The target is a bacteriophage protein.

Target sequence: MTALTADRNTPQRSGDNRSFPVKGATTVFAGAMVALDPTGMLVPASATATLKIVGRNERQIVNAGADGSVRADVKTGIFRFANSASTDVIALADIGSDCYAVDDQTVAKTSNSSARPVAGTIFDVDDQGVWVKFS

Starting nanobody binder, numbered sequentially along the chain: QVQLVESGGGLVQPGGSLRLSCAASGFTFSDYNMNWYRQVPGQGLEWVTSILDDGGTLYADSVKGRFTVSRDNPKSTVSLQMNSLKPEDTGVYYCMAFNYYDYQNQHWGQGTQVTVSS

All structures and binding effects described here come from computational prediction, not from measurement.

## Variant 1: Gln106Met

The first change is Gln106Met, in the binder's CDR3 loop, and its predicted effect is strongly positive. Gln106 hydrogen-bonds to the backbone of target Thr39, whereas Met106 lies against target Gly40 and Met41. A flexible, nonpolar side chain probably suits this patch well enough to outweigh the lost bond. This variant becomes the incumbent, the best design so far and the base for further changes.

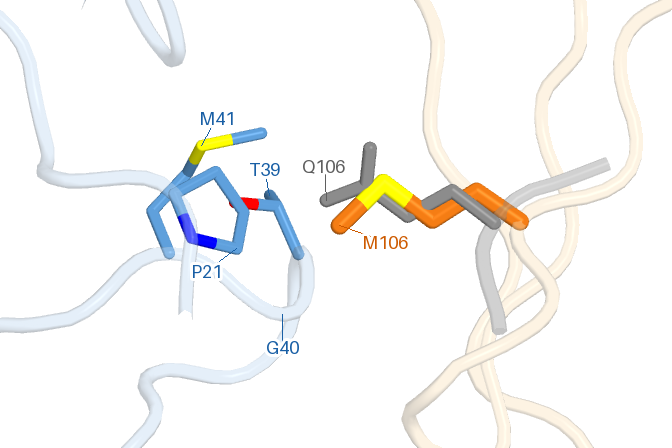
Gln106Met, with the old side chain in gray, the new one in orange, and target Pro21, Thr39, Gly40 and Met41 in blue. Only one of the repeated predictions is pictured each time, with dashes for its possible hydrogen bonds; the text follows the consensus of the predictions, so the two can differ.

## Variant 2: Asn33Phe

Asn33Phe, in CDR1, is predicted to be very damaging. Asn33 hydrogen-bonds to the backbone of target Pro38, which a phenylalanine side chain cannot do. The variant has no reliably modelled binding position, however, so the cause is uncertain. The incumbent stays.

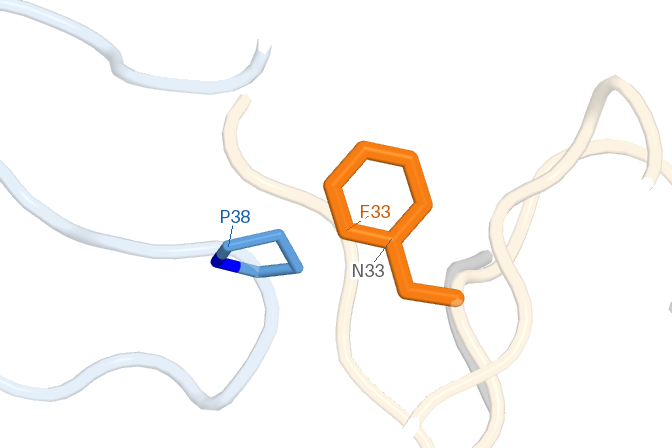
Asn33Phe beside target Pro38.

## Variant 3: Tyr101Ser

For Tyr101Ser, in CDR3, the predicted effect is positive. Tyr101 only grazes target Lys52, and Ser101 makes no lasting contact, so the contacts do not explain the gain. Shedding a bulky, little-used ring may help the loop settle. Ser101 joins the incumbent.

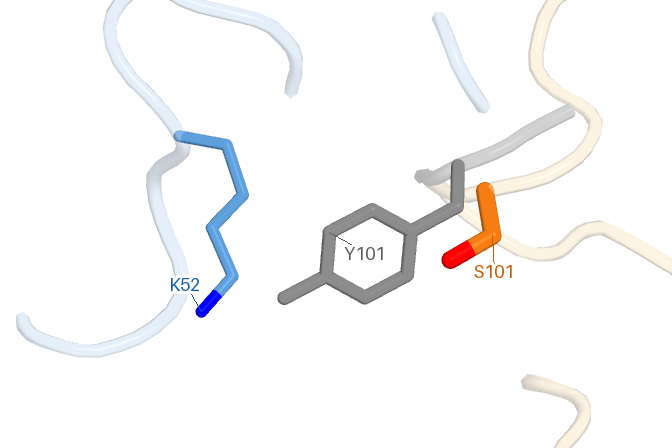
Tyr101Ser near target Lys52.

## Variant 4: Asn35Arg

Asn35Arg, in CDR1, has a strongly negative predicted effect. Asn35 rests against target Thr39, while the arginine variant cannot be placed on the target with confidence. A long, charged side chain plausibly fits poorly where a compact, neutral amide sits. The change is dropped.

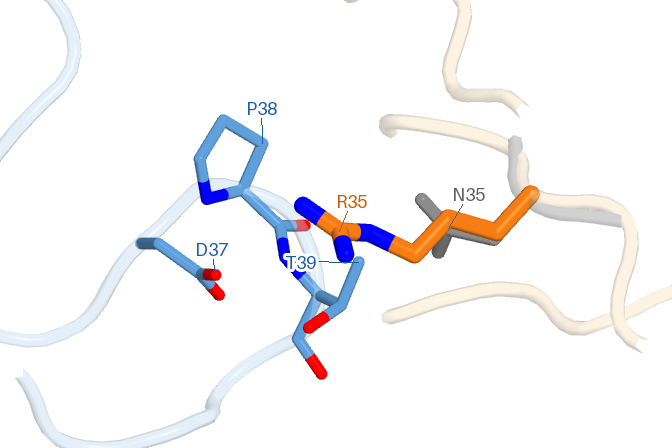
Asn35Arg overlaid on the incumbent's pose, with target Asp37, Pro38 and Thr39.

## Variant 5: Phe98Tyr and Tyr103Arg

Together, the CDR3 changes Phe98Tyr and Tyr103Arg are predicted to be highly damaging. Tyr98 covers target Pro38, Thr39 and Gly40 just as Phe98 does, but brings a hydroxyl to accommodate. Arg103 loses the tyrosine's packing against target Arg18 and Phe20. Either change could be responsible, and neither is kept.

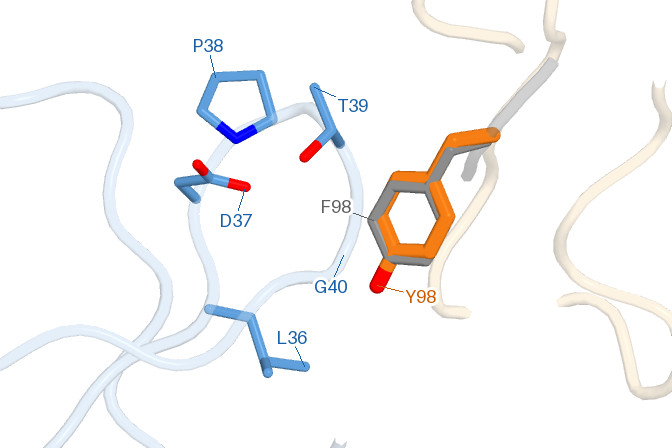
Phe98Tyr with target residues Leu36 through Gly40.

## Variant 6: Phe98Gln

The predicted effect of Phe98Gln is strongly negative. Phe98 spreads its ring over target Pro38, Thr39 and Gly40, and with glutamine no dependable complex emerges. This stretch seems to prefer a flat, nonpolar face to a flexible amide. Phe98 remains.

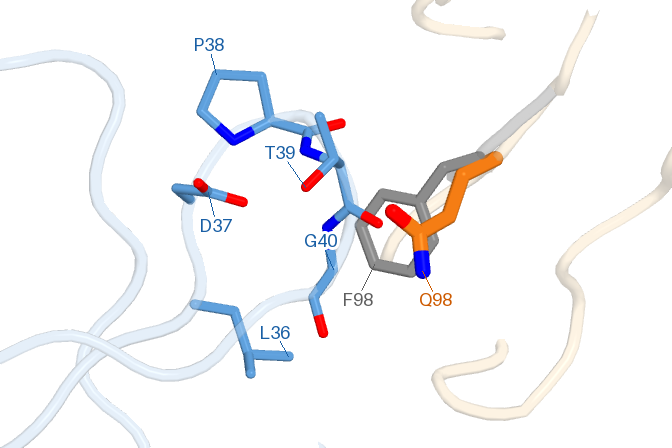
Phe98Gln overlaid on the incumbent's pose, with target residues Leu36 through Gly40.

## Variant 7: Tyr100Ala

Tyr100Ala, also in CDR3, is predicted to be severely damaging. Tyr100 packs against target Leu36, Asp37 and Lys52 and hydrogen-bonds to the target backbone at Asp37 and Thr50. Alanine's methyl group could hardly span that surface, which may be why the variant's placement is uncertain. The incumbent keeps its tyrosine.

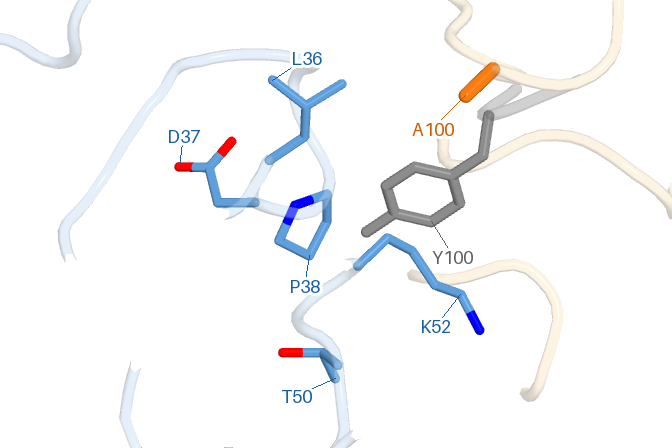
Tyr100Ala overlaid on the incumbent's pose, with target Leu36, Asp37, Pro38, Thr50 and Lys52.

## Variant 8: Asn33Phe

Asn33Phe, now made in a binder carrying Ser101, is predicted to be advantageous. Phe33 gives up the asparagine's backbone hydrogen bond to target Pro38 but still leans on that residue, and aromatic rings often pair well with proline. Elsewhere, binder Tyr100 gains a hydrogen bond to the backbone of target Leu36, and binder Tyr103 gains one to target Arg18.

Only Tyr101Ser separates this design from variant 2, so the predicted value of a change in one loop can depend on another loop. Phe33 is carried forward.

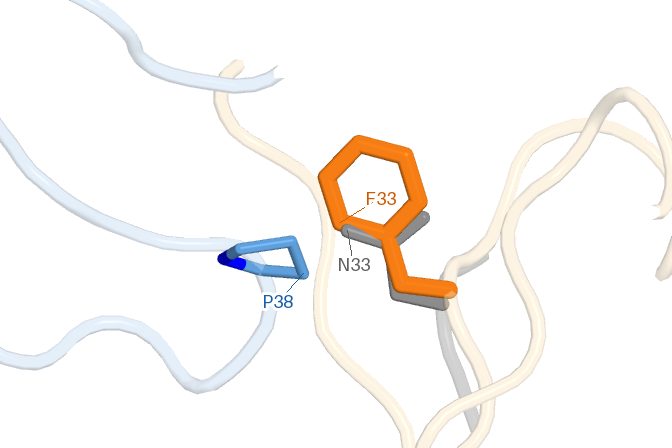
Asn33Phe next to target Pro38.

## Variant 9: Asn35Trp

With Asn35Trp, the predicted effect is strongly negative. In the incumbent, Asn35 hydrogen-bonds to the backbone of target Pro38 and touches target Thr39. The variant yields no trustworthy arrangement, perhaps because the large indole cannot reproduce that close polar fit. It is set aside.

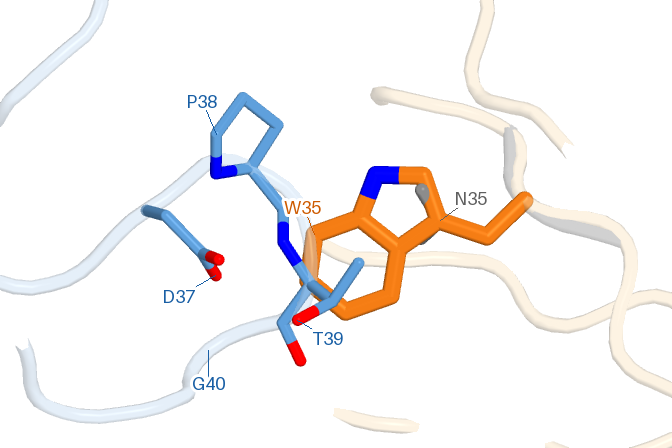
Asn35Trp overlaid on the incumbent's pose, with target residues Asp37 through Gly40.

## Variant 10: Tyr103Ser and Met106Val

Combining Tyr103Ser with Met106Val is predicted to be very damaging. Binder Tyr103 hydrogen-bonds to target Arg18 and lies against it, Phe20 and Leu36, while binder Met106 meets target Gly40 and Met41. The variant has no reliable bound structure. Short, branched valine may lack methionine's reach, but its effect cannot be separated from the serine's. Both changes are discarded.

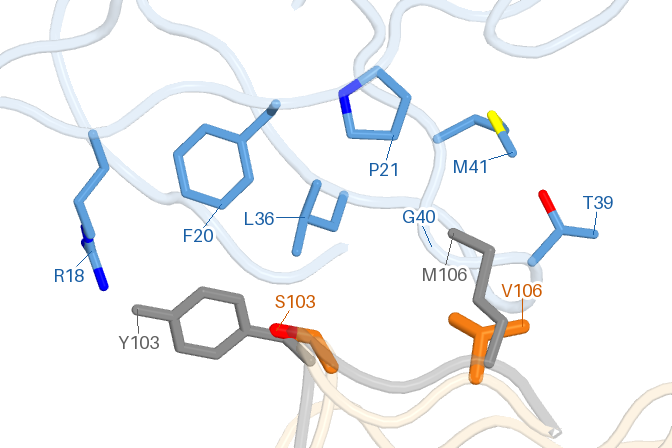
Tyr103Ser and Met106Val overlaid on the incumbent's pose, with target residues including Arg18, Phe20, Leu36, Gly40 and Met41.

## Variant 11: Asn99Thr and Tyr103Pro

The CDR3 pair Asn99Thr and Tyr103Pro has a positive predicted effect. Neither residue at binder position 99 holds a steady contact. Pro103 loses the hydrogen bond to target Arg18 and only brushes target Arg18, Phe20 and Leu36, so the contacts offer no explanation. Proline restricts the backbone and might favor a useful loop shape, though neither change can be credited alone. Both enter the incumbent.

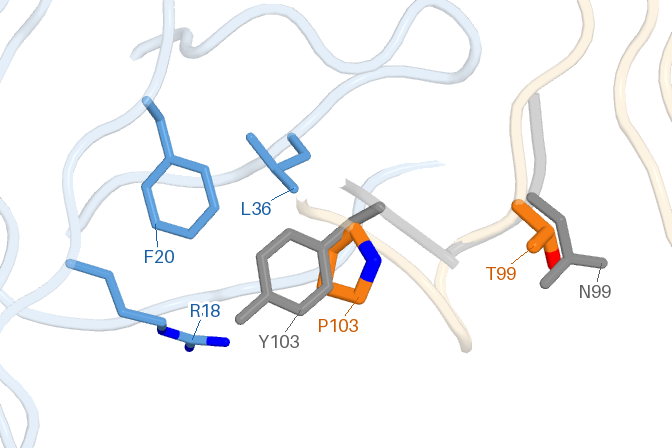
Asn99Thr and Tyr103Pro with target Arg18, Phe20 and Leu36.

## Variant 12: Phe33Trp and Tyr100His

Phe33Trp with Tyr100His is predicted to be highly damaging. In the incumbent, Phe33 sits on target Pro38. Binder Tyr100 contacts target Leu36, Asp37, Thr50 and Lys52, with hydrogen bonds to the Leu36 and Thr50 backbone. Both replacements are aromatic, yet the variant finds no convincing placement. Tryptophan may be too large, histidine too short, or both. The incumbent stands.

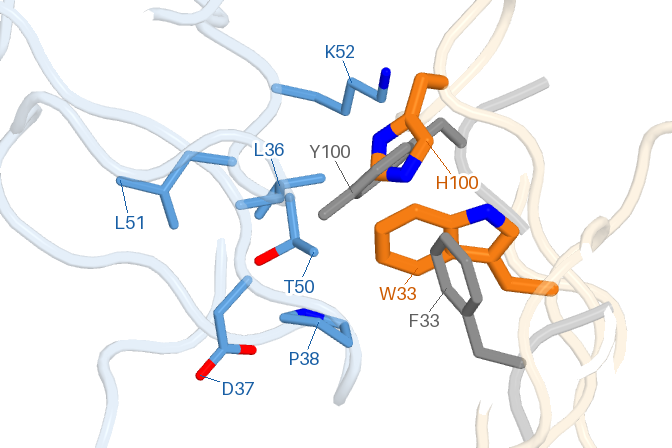
Phe33Trp and Tyr100His with target Leu36 through Pro38 and Thr50 through Lys52.

## Variant 13: Phe33Leu and Leu52Ile

When Phe33Leu is paired with the CDR2 change Leu52Ile, the predicted effect is strongly negative. Both positions still touch target Pro38, but contacts shift elsewhere. The binder's framework residue Tyr37 loses its hydrogen bond to target Asp67 and its packing against target Thr39 and Asp67, gaining a bond to the Thr39 backbone. Binder Leu58 and Pro103 pick up packing against target Pro38 and Phe20, respectively.

Even hydrophobic swaps can apparently reseat the binder at a cost to other contacts. Neither change is retained.

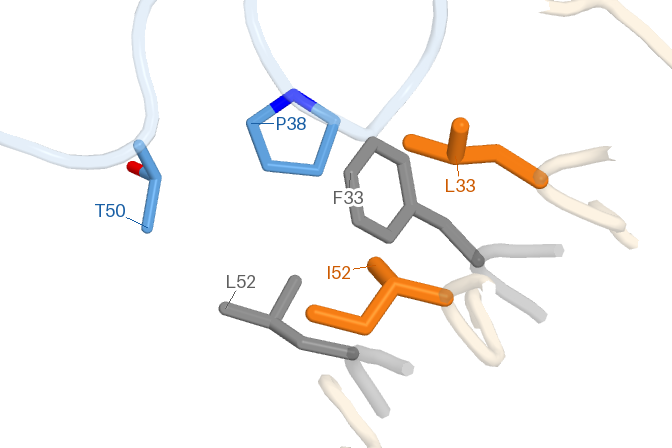
Phe33Leu and Leu52Ile with target Pro38 and Thr50.

## Variant 14: Phe98Tyr

On its own, Phe98Tyr is predicted to be severely damaging. The packing of Phe98 over target Pro38, Thr39 and Gly40 gives way to an uncertain binding geometry. Only a hydroxyl has been added, which suggests that the site lacks either room or a hydrogen-bond partner for it. Phe98 is kept.

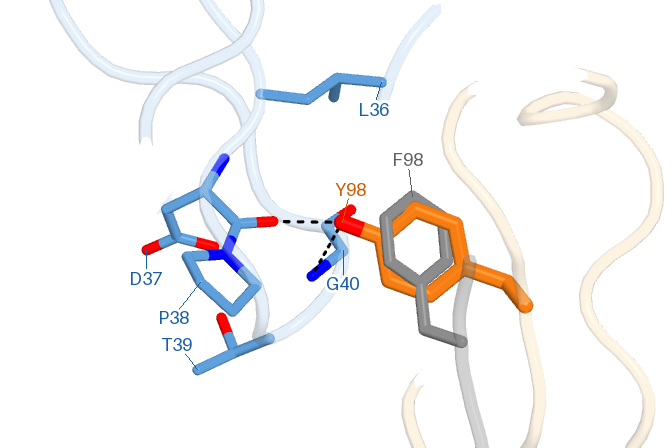
Phe98Tyr alongside target residues Leu36 through Gly40.

## Variant 15: Asn35His

Asn35His produces a large negative predicted effect. His35 preserves the backbone hydrogen bond to target Pro38 and the contact with target Thr39, and adds packing against Pro38. Meanwhile, binder Tyr37 loses its packing against target Thr39. The ring may crowd this neighbor, although so small a shift hardly explains the size of the penalty. The incumbent is unchanged.

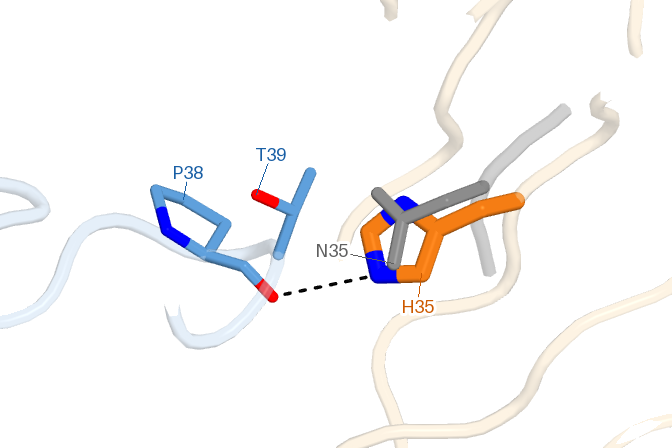
Asn35His with target Pro38 and Thr39.

## Variant 16: Tyr100Gln

Tyr100Gln is predicted to be very damaging, and the variant cannot be positioned reliably. Glutamine can form hydrogen bonds, but it probably cannot both reach the backbone of target Leu36 and Thr50 and replace the tyrosine's broad packing surface. Tyr100 stays.

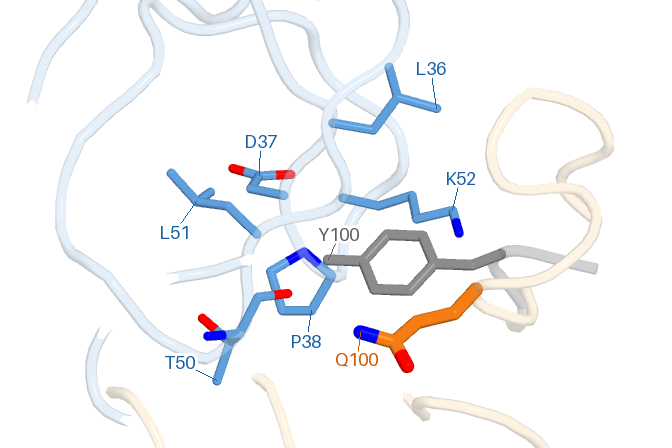
Tyr100Gln overlaid on the incumbent's pose, with target Leu36 through Pro38 and Thr50 through Lys52.

## Variant 17: Asn35Thr

For Asn35Thr, the predicted effect is strongly negative, with no well-defined complex. Threonine is small and polar, but it branches nearer the backbone and may fall short of the bond that Asn35 makes to target Pro38. The change is not adopted.

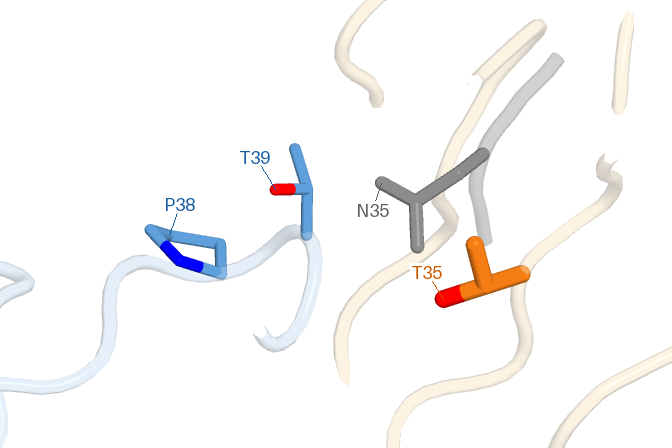
Asn35Thr with target Pro38 and Thr39.

## The resulting design

The best design overall is variant 11, which carries Asn33Phe, Asn99Thr, Tyr101Ser, Tyr103Pro and Gln106Met. Relative to the start, their combined predicted effect is strongly positive, and the interface is modelled with confidence.

Final sequence: QVQLVESGGGLVQPGGSLRLSCAASGFTFSDYFMNWYRQVPGQGLEWVTSILDDGGTLYADSVKGRFTVSRDNPKSTVSLQMNSLKPEDTGVYYCMAFTYSDPQNMHWGQGTQVTVSS

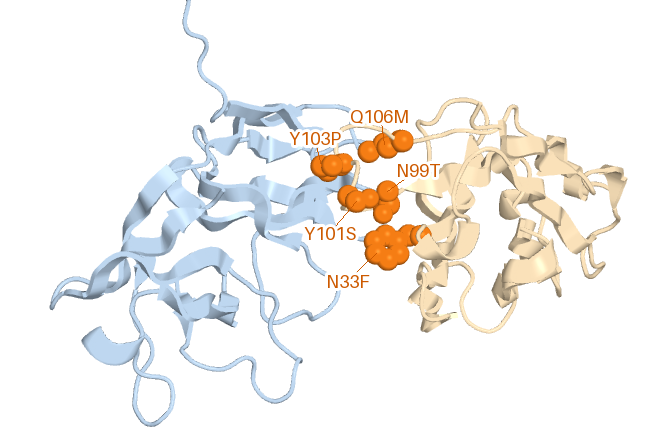
The whole final complex, with the target in pale blue, the binder in pale orange and the side chains that differ from the start as orange spheres.

## What this target wants

The predictions favor a binder that surrounds the target's Pro38 to Met41 stretch with nonpolar surfaces and well-placed hydrogen bonds. In CDR3, they favor phenylalanine at 98, tyrosine at 100 for both packing and bonds to the target backbone, and methionine at 106. In CDR1, they favor asparagine's compact amide at 35, and phenylalanine at 33 once Ser101 is present. Binder Tyr37, Leu52 and Met96 complete the modelled interface, though none is varied alone.

Binder positions 99, 101 and 103 make little or no contact in the final design, and may matter more through loop shape. The predictions argue against enlarging, charging or shortening residue 35, adding polarity at 98, or shrinking residue 100. At these positions, even a close chemical relative can carry a large predicted cost.